User: A lone arginine stands among many acidic residues at this site on a bacterial DUF4440 domain-containing protein. How does this nanobody meet it?

Target: MTNEIENVRNVLCEWYVAMENHDTKKLAAALSDTFLLIEHDELLDGKYLIEMLSGEEDSTLVANLHDFHITVSGDTAWSTHRNSEVFTSPTKEPLALEFLETVVLIKKDGNWLMDRYHATRLSPAEI

Starting nanobody: QVQLVESGGGLVQAGDSLRLSCAASGRTLKNGAMGWFRQALGKEREFVAVIKWLSGRTYYTDSVKGRFTISRDNAKNTVYLQMNSLKPEDTAVYYCARISPRAIDLYSDPSFAEYWGQGTQVTVSS

Computed backbone of the complex, before any changes:
């Protein structure tokens, strides 16, 4: 159903809005109890991810997720998409990063939760 | 907010050893990487060593392999650089840096560091 594709896309986009706003409660609420992140050669669970994101109020990450390929199958979904991020802090020039990501989601009590997150950083863009 | 403070620099002779420390304040570091960069007079800041916080894996620039060792102390939120067999070409200001987990594979490029310390001078005389 196309409404569920839009719901999945919104969960992914709104999670990055929460990150931009430093809303750690919203960030945590979007993760399943079994959440795992693969980032390069590291495997992180949801607890460690939220600890990483906490307390960075003097910096901002703005993400643009685009070129979505979303599949929904019952209470499971997966999205492959591009993520264009700009990280800003008071101490350096903005850092632009590009990613190709796959996220697996599970639906629990009517809510789509992220369960697996795998990101591959693409070649750095020059600023 | 994270603040990095280096210490342990000084004037030494070729062949001597020094140990640099970088204390991170504000937050306990749980991930990403901590590294050392150096900047000699008239040159650009260059990568020296990095330790990935979670895995403990370390990487070094070729010119310091076998002489320098990076290590961490989780309880003190501190990273160390043990510098042995120092040479005059090691003379530089040494900077501690924190590398974001999002850019952890770019640990050797100073443009991807999130936070920098003020630096500590190391001078090696012949």
């Amino acid at each position: 159903m196309t409404n569920e594709i839009e719901n999945v896309r919104n969960v992914l986009c709104e999670w990055y809005v929460a990150m931009e706003n430093h809303d750690t409660k919203k960030l945590a609420a979007a993760l399943s109890d079994t959440f795992l992140l693969i980032e390069h050669d590291e495997l992180l669970d949801g607890k460690y991810l939220i600890e990483m994101l906490s307390g960075e109020e003097d910096s901002t990450l703005v993400a643009n997720l685009h070129d979505f390929h979303i599949t929904v199958s019952g209470d499971t979904a997966w999205s492959t998409h591009r993520n264009s991020e700009v990280f800003t802090s008071p101490t350096k020039e903005p850092l632009a990063l590009e990613f190709l990501e796959t996220v697996v989601l599970i639906k629990k009590d009517g809510n789509w939760l992220m369960d697996r997150y795998h990101a591959t950083r693409l070649s750095p863009a020059e600023i | 907010q994270v603040q990095l403070v280096e210490s342990g620099g000084g004037l030494v002779q070729a062949g001597d050893s020094l140990r640099l420390s970088c204390a991170a304040s504000g937050r306990t570091l749980k991930n990403g990487a901590m590294g050392w960069f150096r900047q000699a007079l008239g040159k650009e800041r260059e990568f020296v060593a990095v330790i990935k916080w979670l895995s403990g894996r370390t990487y070094y620039t070729d010119s310091v392999k076998g002489r320098f060792t990076i290590s961490r102390d989780n309880a003190k939120n501190t990273v160390y650089l043990q510098m042995n067999s120092l040479k005059p070409e090691d003379t530089a200001v040494y900077y501690c840096a924190r590398i974001s987990p999002r850019a952890i594979d770019l640990y050797s490029d100073p443009s991807f560091a999130e936070y920098w310390g003020q630096g500590t001078q190391v001078t090696v005389s012949s």

Expert: That target residue, Arg121, pairs with Asp105 in the binder's CDR3 loop, while binder arginines and a lysine engage the acids. Numbering is sequential along each chain. All structures and binding effects here are computed, and none has been checked by experiment.

User: Binder Lys52 forms a salt bridge with target Asp41, and Ile104 rests against target His40. What do K52P and I104N do together?

Expert: The variant underperforms in silico and has no reliable pose. Losing either the charge pair or the nonpolar contact could be responsible.

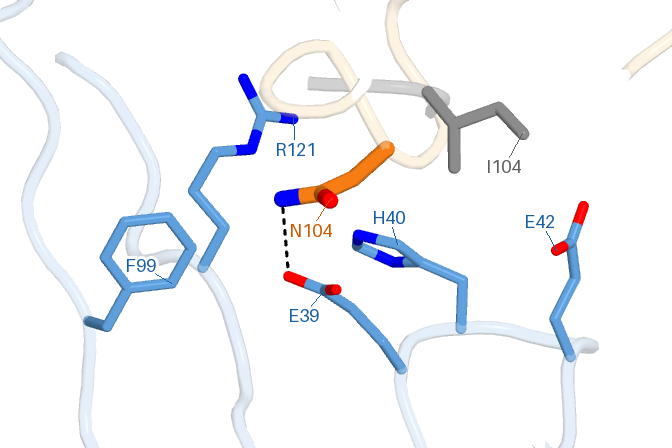
I104N near target His40 and Phe99, with the old side chain gray, the new one orange and target residues blue. Throughout, dashed lines are the polar contacts of just the one model drawn; the description keeps to bonds found in a majority of the models.

User: What about L106E, where the binder's leucine lies against target Arg121?

Expert: Computed binding goes down. No convincing pose emerges, but the leucine's packing may be worth more than a possible extra charge pair.

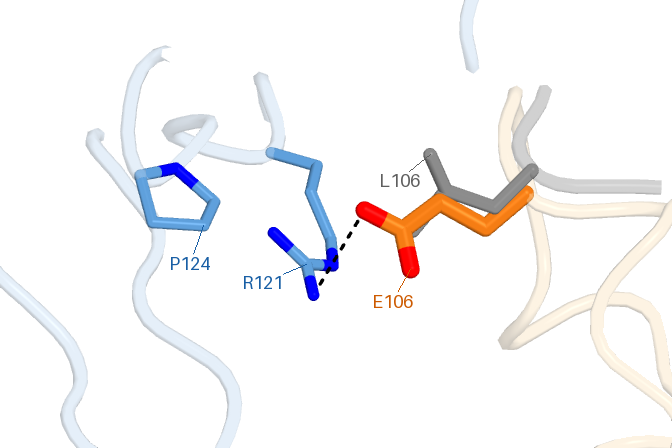
L106E beside target Arg121 and Pro124.

User: Binder Ser111 makes a backbone hydrogen bond to target Lys92. Does S111Q matter?

Expert: Computed binding holds level, so the swap is not kept. The bond persists, probably because it needs no particular side chain.

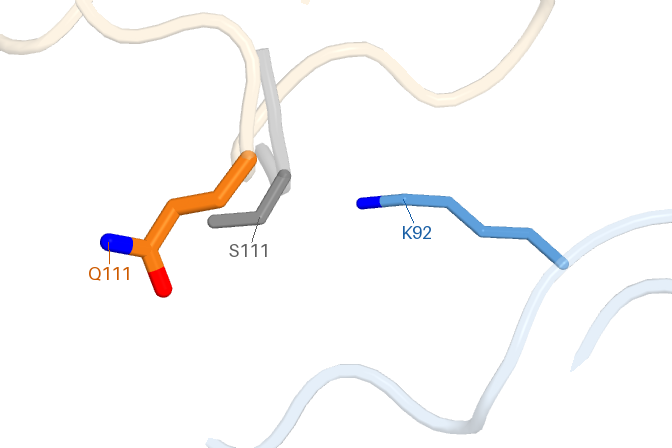
S111Q beside target Lys92.

User: And F112L? The binder's phenylalanine touches target Leu95, Leu97 and Pro124.

Expert: It performs about like the parent sequence in silico and is set aside. Leucine only grazes Leu95 and Leu97, so the ring appears dispensable.

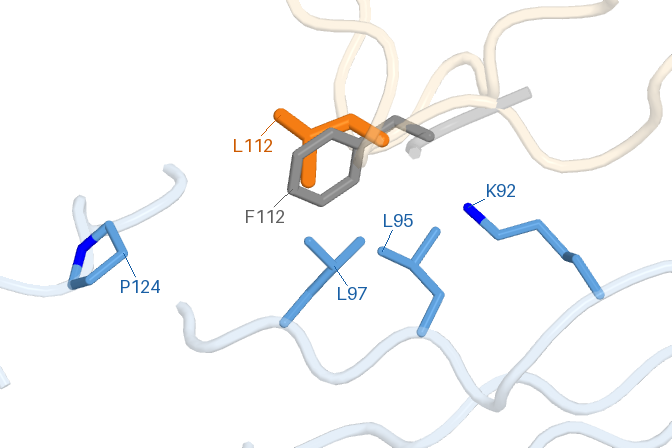
F112L with target Leu95, Leu97 and Pro124.

User: Binder Arg102 pairs with target Glu39, Glu85 and Glu101 and leans on Phe99. How does R102N fare with F112Y, at the leucine patch?

Expert: The modelled interface deteriorates, leaving no dependable pose. Removing a positive charge from an acidic cluster is the likelier cause, though neither swap is tested alone.

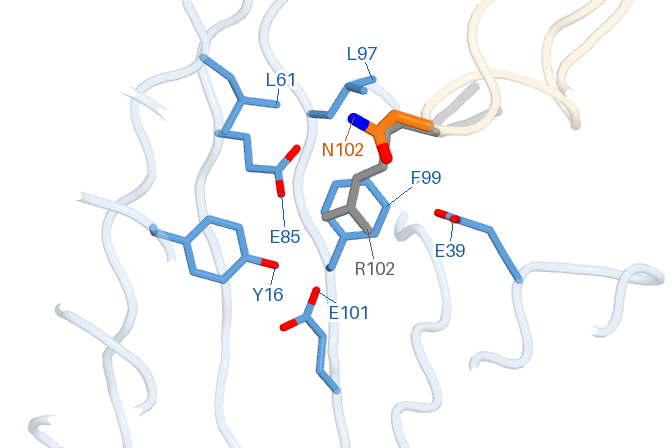
R102N, laid onto the earlier pose, among target Glu39, Glu85 and Glu101.

User: Binder Glu114 touches target Phe87 and sits near the like-charged Glu56. What if E114Y accompanies I104N, at the His40 contact?

Expert: Computed binding goes down, and the placement is uncertain. Both variants containing I104N fall behind, which casts suspicion on that swap without isolating it.

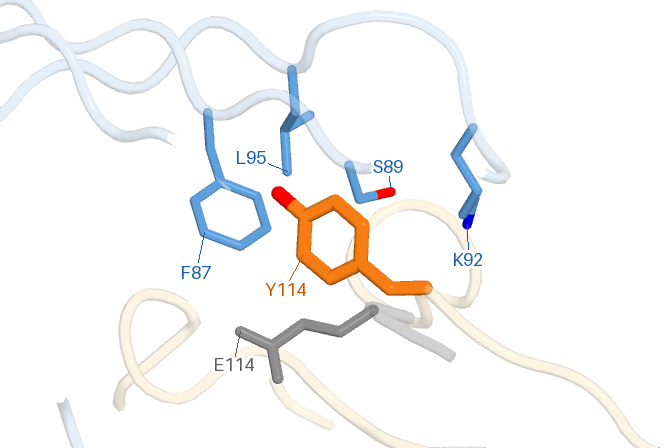
E114Y near target Phe87, Lys92 and Leu95.

User: What about F112Y with E114L, changing those same contacts with the target's leucine patch and Phe87?

Expert: The modelled interface improves, and this becomes the parent sequence. Tyr112 retains target Leu95 and Leu97, and Leu114 retains Phe87. Relief of repulsion from target Glu56 may help, although binder Arg98 loses its salt bridge there, and the credit belongs to the pair.

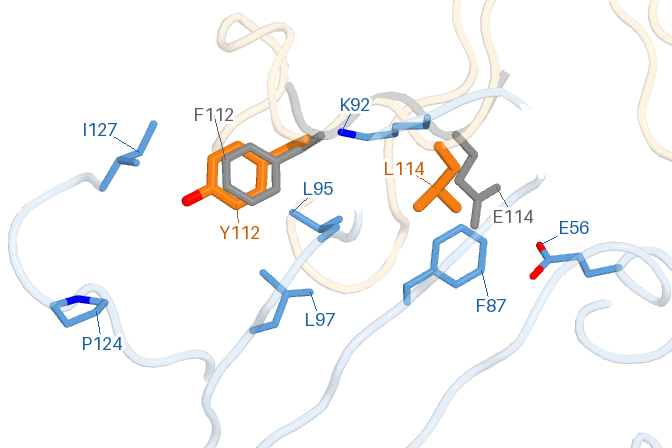
E114L and F112Y with target Glu56, Phe87, Leu95 and Leu97.

User: Binder Leu54 contacts target Glu42, and Ser111 still bonds to target Lys92. What follows from L54P plus S111K?

Expert: Computed binding goes up, and both swaps join the parent sequence. Pro54 settles against target Leu44 and Tyr48, Lys111 keeps the backbone bond, and binder Asn31 gains hydrogen bonds to target Glu51 and the Tyr48 backbone. Better loop seating or added positive charge on an acidic target could each contribute.

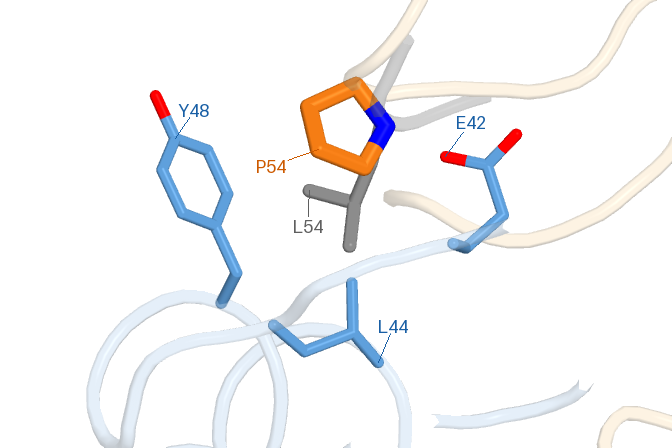
L54P, with the old binder laid onto the new pose, near target Glu42, Leu44 and Tyr48.

User: Binder Leu29 touches target Gly55, while Asp105 meets target His40 and Arg121. How do L29V and D105H do?

Expert: They underperform in silico. The pose shifts, Val29 makes no lasting contact, and His105 hydrogen-bonds to His40 and touches target Phe99 and Arg121. Those contacts may not repay the lost salt bridge.

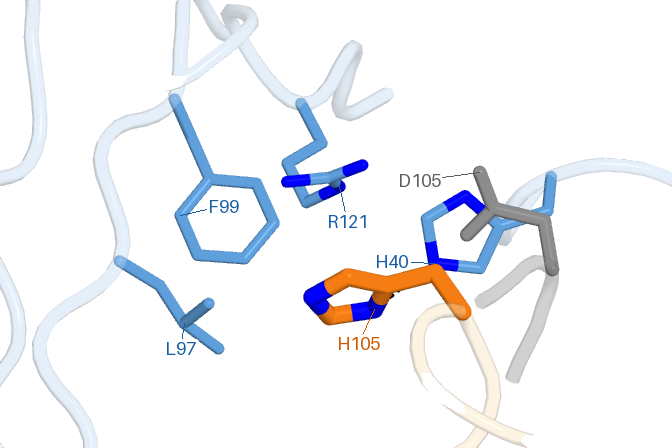
D105H among target His40, Phe99 and Arg121.

User: And D105N alone, at that same Arg121 salt bridge?

Expert: Computed binding goes down sharply, with no trustworthy pose. Asparagine is about the size of aspartate but neutral, which points to the charge as the important feature.

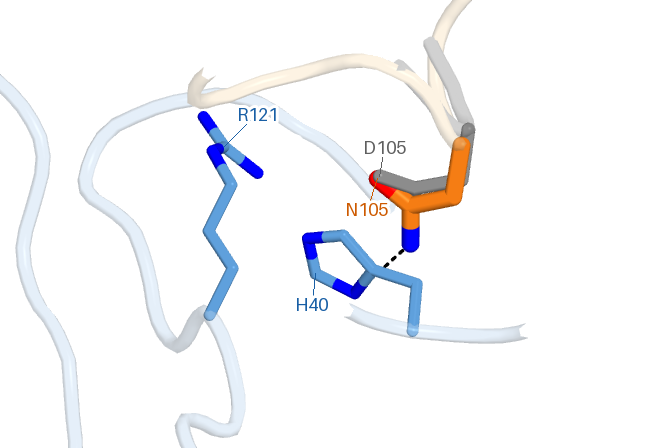
D105N beside target His40 and Arg121.

User: What does L29I do to the binder's contact with target Gly55?

Expert: Computed binding is essentially unchanged, so leucine stays. Ile29 has no stable partner, suggesting that this contact contributes little.

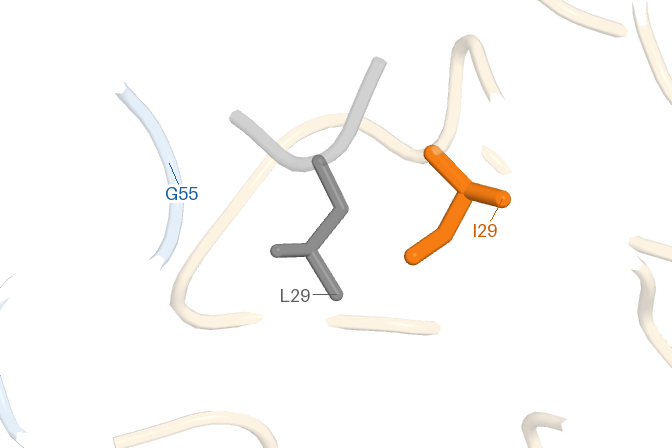
L29I near target Gly55.

User: Binder Ser55 hydrogen-bonds to target Glu42. What about S55I with D105R, replacing Arg121's partner?

Expert: The modelled interface deteriorates severely, and no clear pose remains. Arg105 would probably repel target Arg121, and losing the serine hydroxyl may add to the cost.

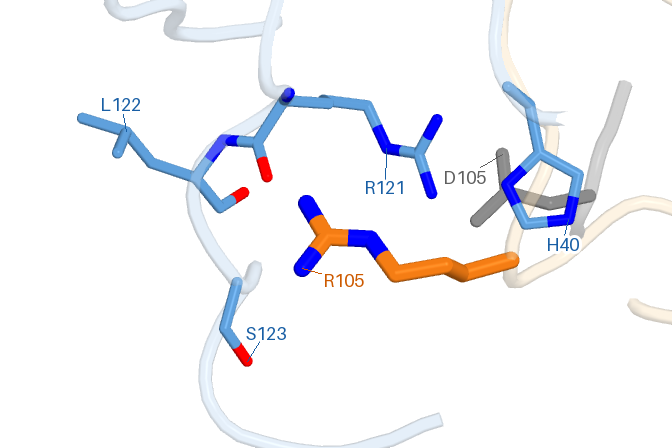
D105R, laid onto the earlier pose, near target His40 and Arg121.

User: How does L29F fare, putting a ring where leucine meets target Gly55?

Expert: It roughly matches the parent sequence in silico and is not adopted. Phe29 also finds no consistent contact, so this position seems tolerant.

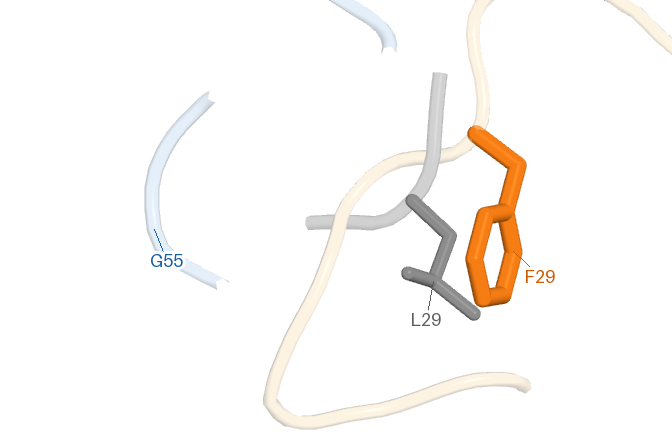
L29F near target Gly55.

User: Binder Pro101 rests on target Met52 and Glu56. What happens with P101W?

Expert: This variant outperforms the parent sequence in silico and replaces it. Trp101 reaches target Met19, Leu49, Met52, Leu53 and Phe87, plausibly burying nonpolar surface that proline is too small to cover.

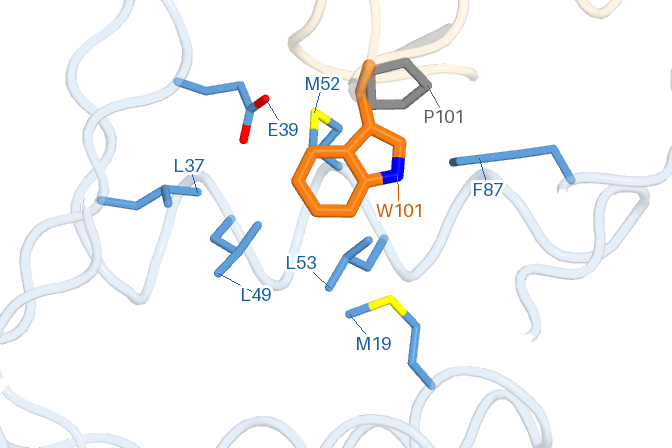
P101W among target Met19, Leu49, Met52, Leu53 and Phe87.

User: Binder Ser100 only brushes target Phe87, Leu95 and Leu97. What about S100A?

Expert: Computed binding goes up, and the swap is kept. Ala100 merely skims Leu95, so the contacts don't explain the gain. Shedding a hydroxyl in nonpolar surroundings is one possibility.

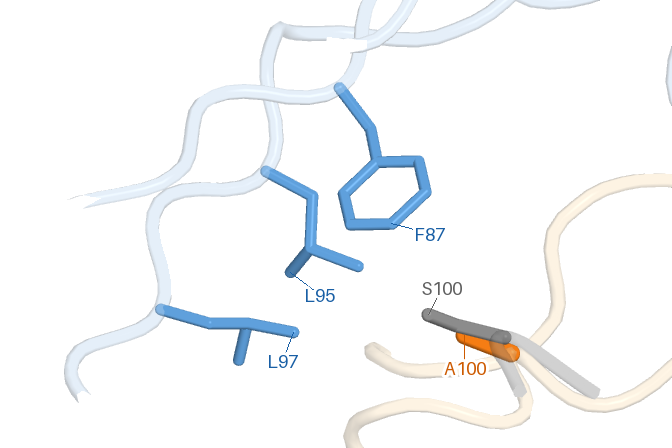
S100A near target Phe87, Leu95 and Leu97.

User: Which design comes out best overall?

Expert: The one carrying L54P, S100A, P101W, S111K, F112Y and E114L, which far outperforms the starting nanobody in silico and has a confidently predicted interface.

Its sequence: QVQLVESGGGLVQAGDSLRLSCAASGRTLKNGAMGWFRQALGKEREFVAVIKWPSGRTYYTDSVKGRFTISRDNAKNTVYLQMNSLKPEDTAVYYCARIAWRAIDLYSDPKYALYWGQGTQVTVSS

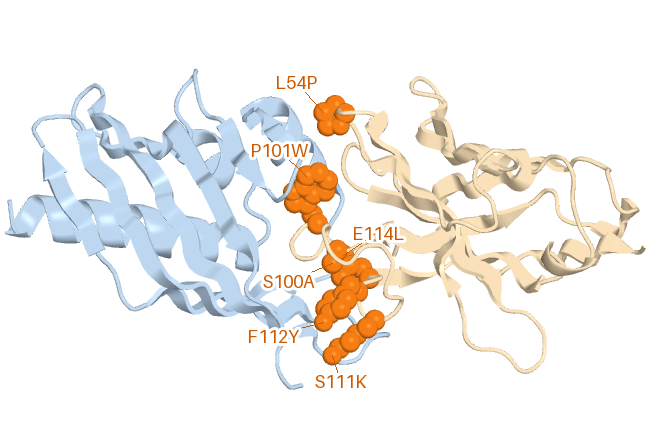
The final complex, with the target pale blue, the binder pale orange and side chains that differ from the start as orange spheres.

User: What does this target want from a binder?

Expert: The predictions favor matched charges, most clearly binder Asp105 against target Arg121. Binder Arg102 faces target Glu39, Glu85 and Glu101, and binder Lys52 faces target Asp41 and Glu42, though the evidence for these basic residues comes from paired swaps.

They also favor a large aromatic residue at binder position 101, beside a small alanine at 100. The ring's exact seat is uncertain, since in the final model Trp101 lies against target Glu39, Glu42, Leu44 and Met52. On the binder, Tyr112 with Leu114 and Pro54 with Lys111 are favored as pairs, while positions 29, 111 and 112 tolerate some variety.

The predictions argue against neutralizing or reversing the charge at binder position 105, placing an acid at 106 and, less certainly, making Ile104 polar.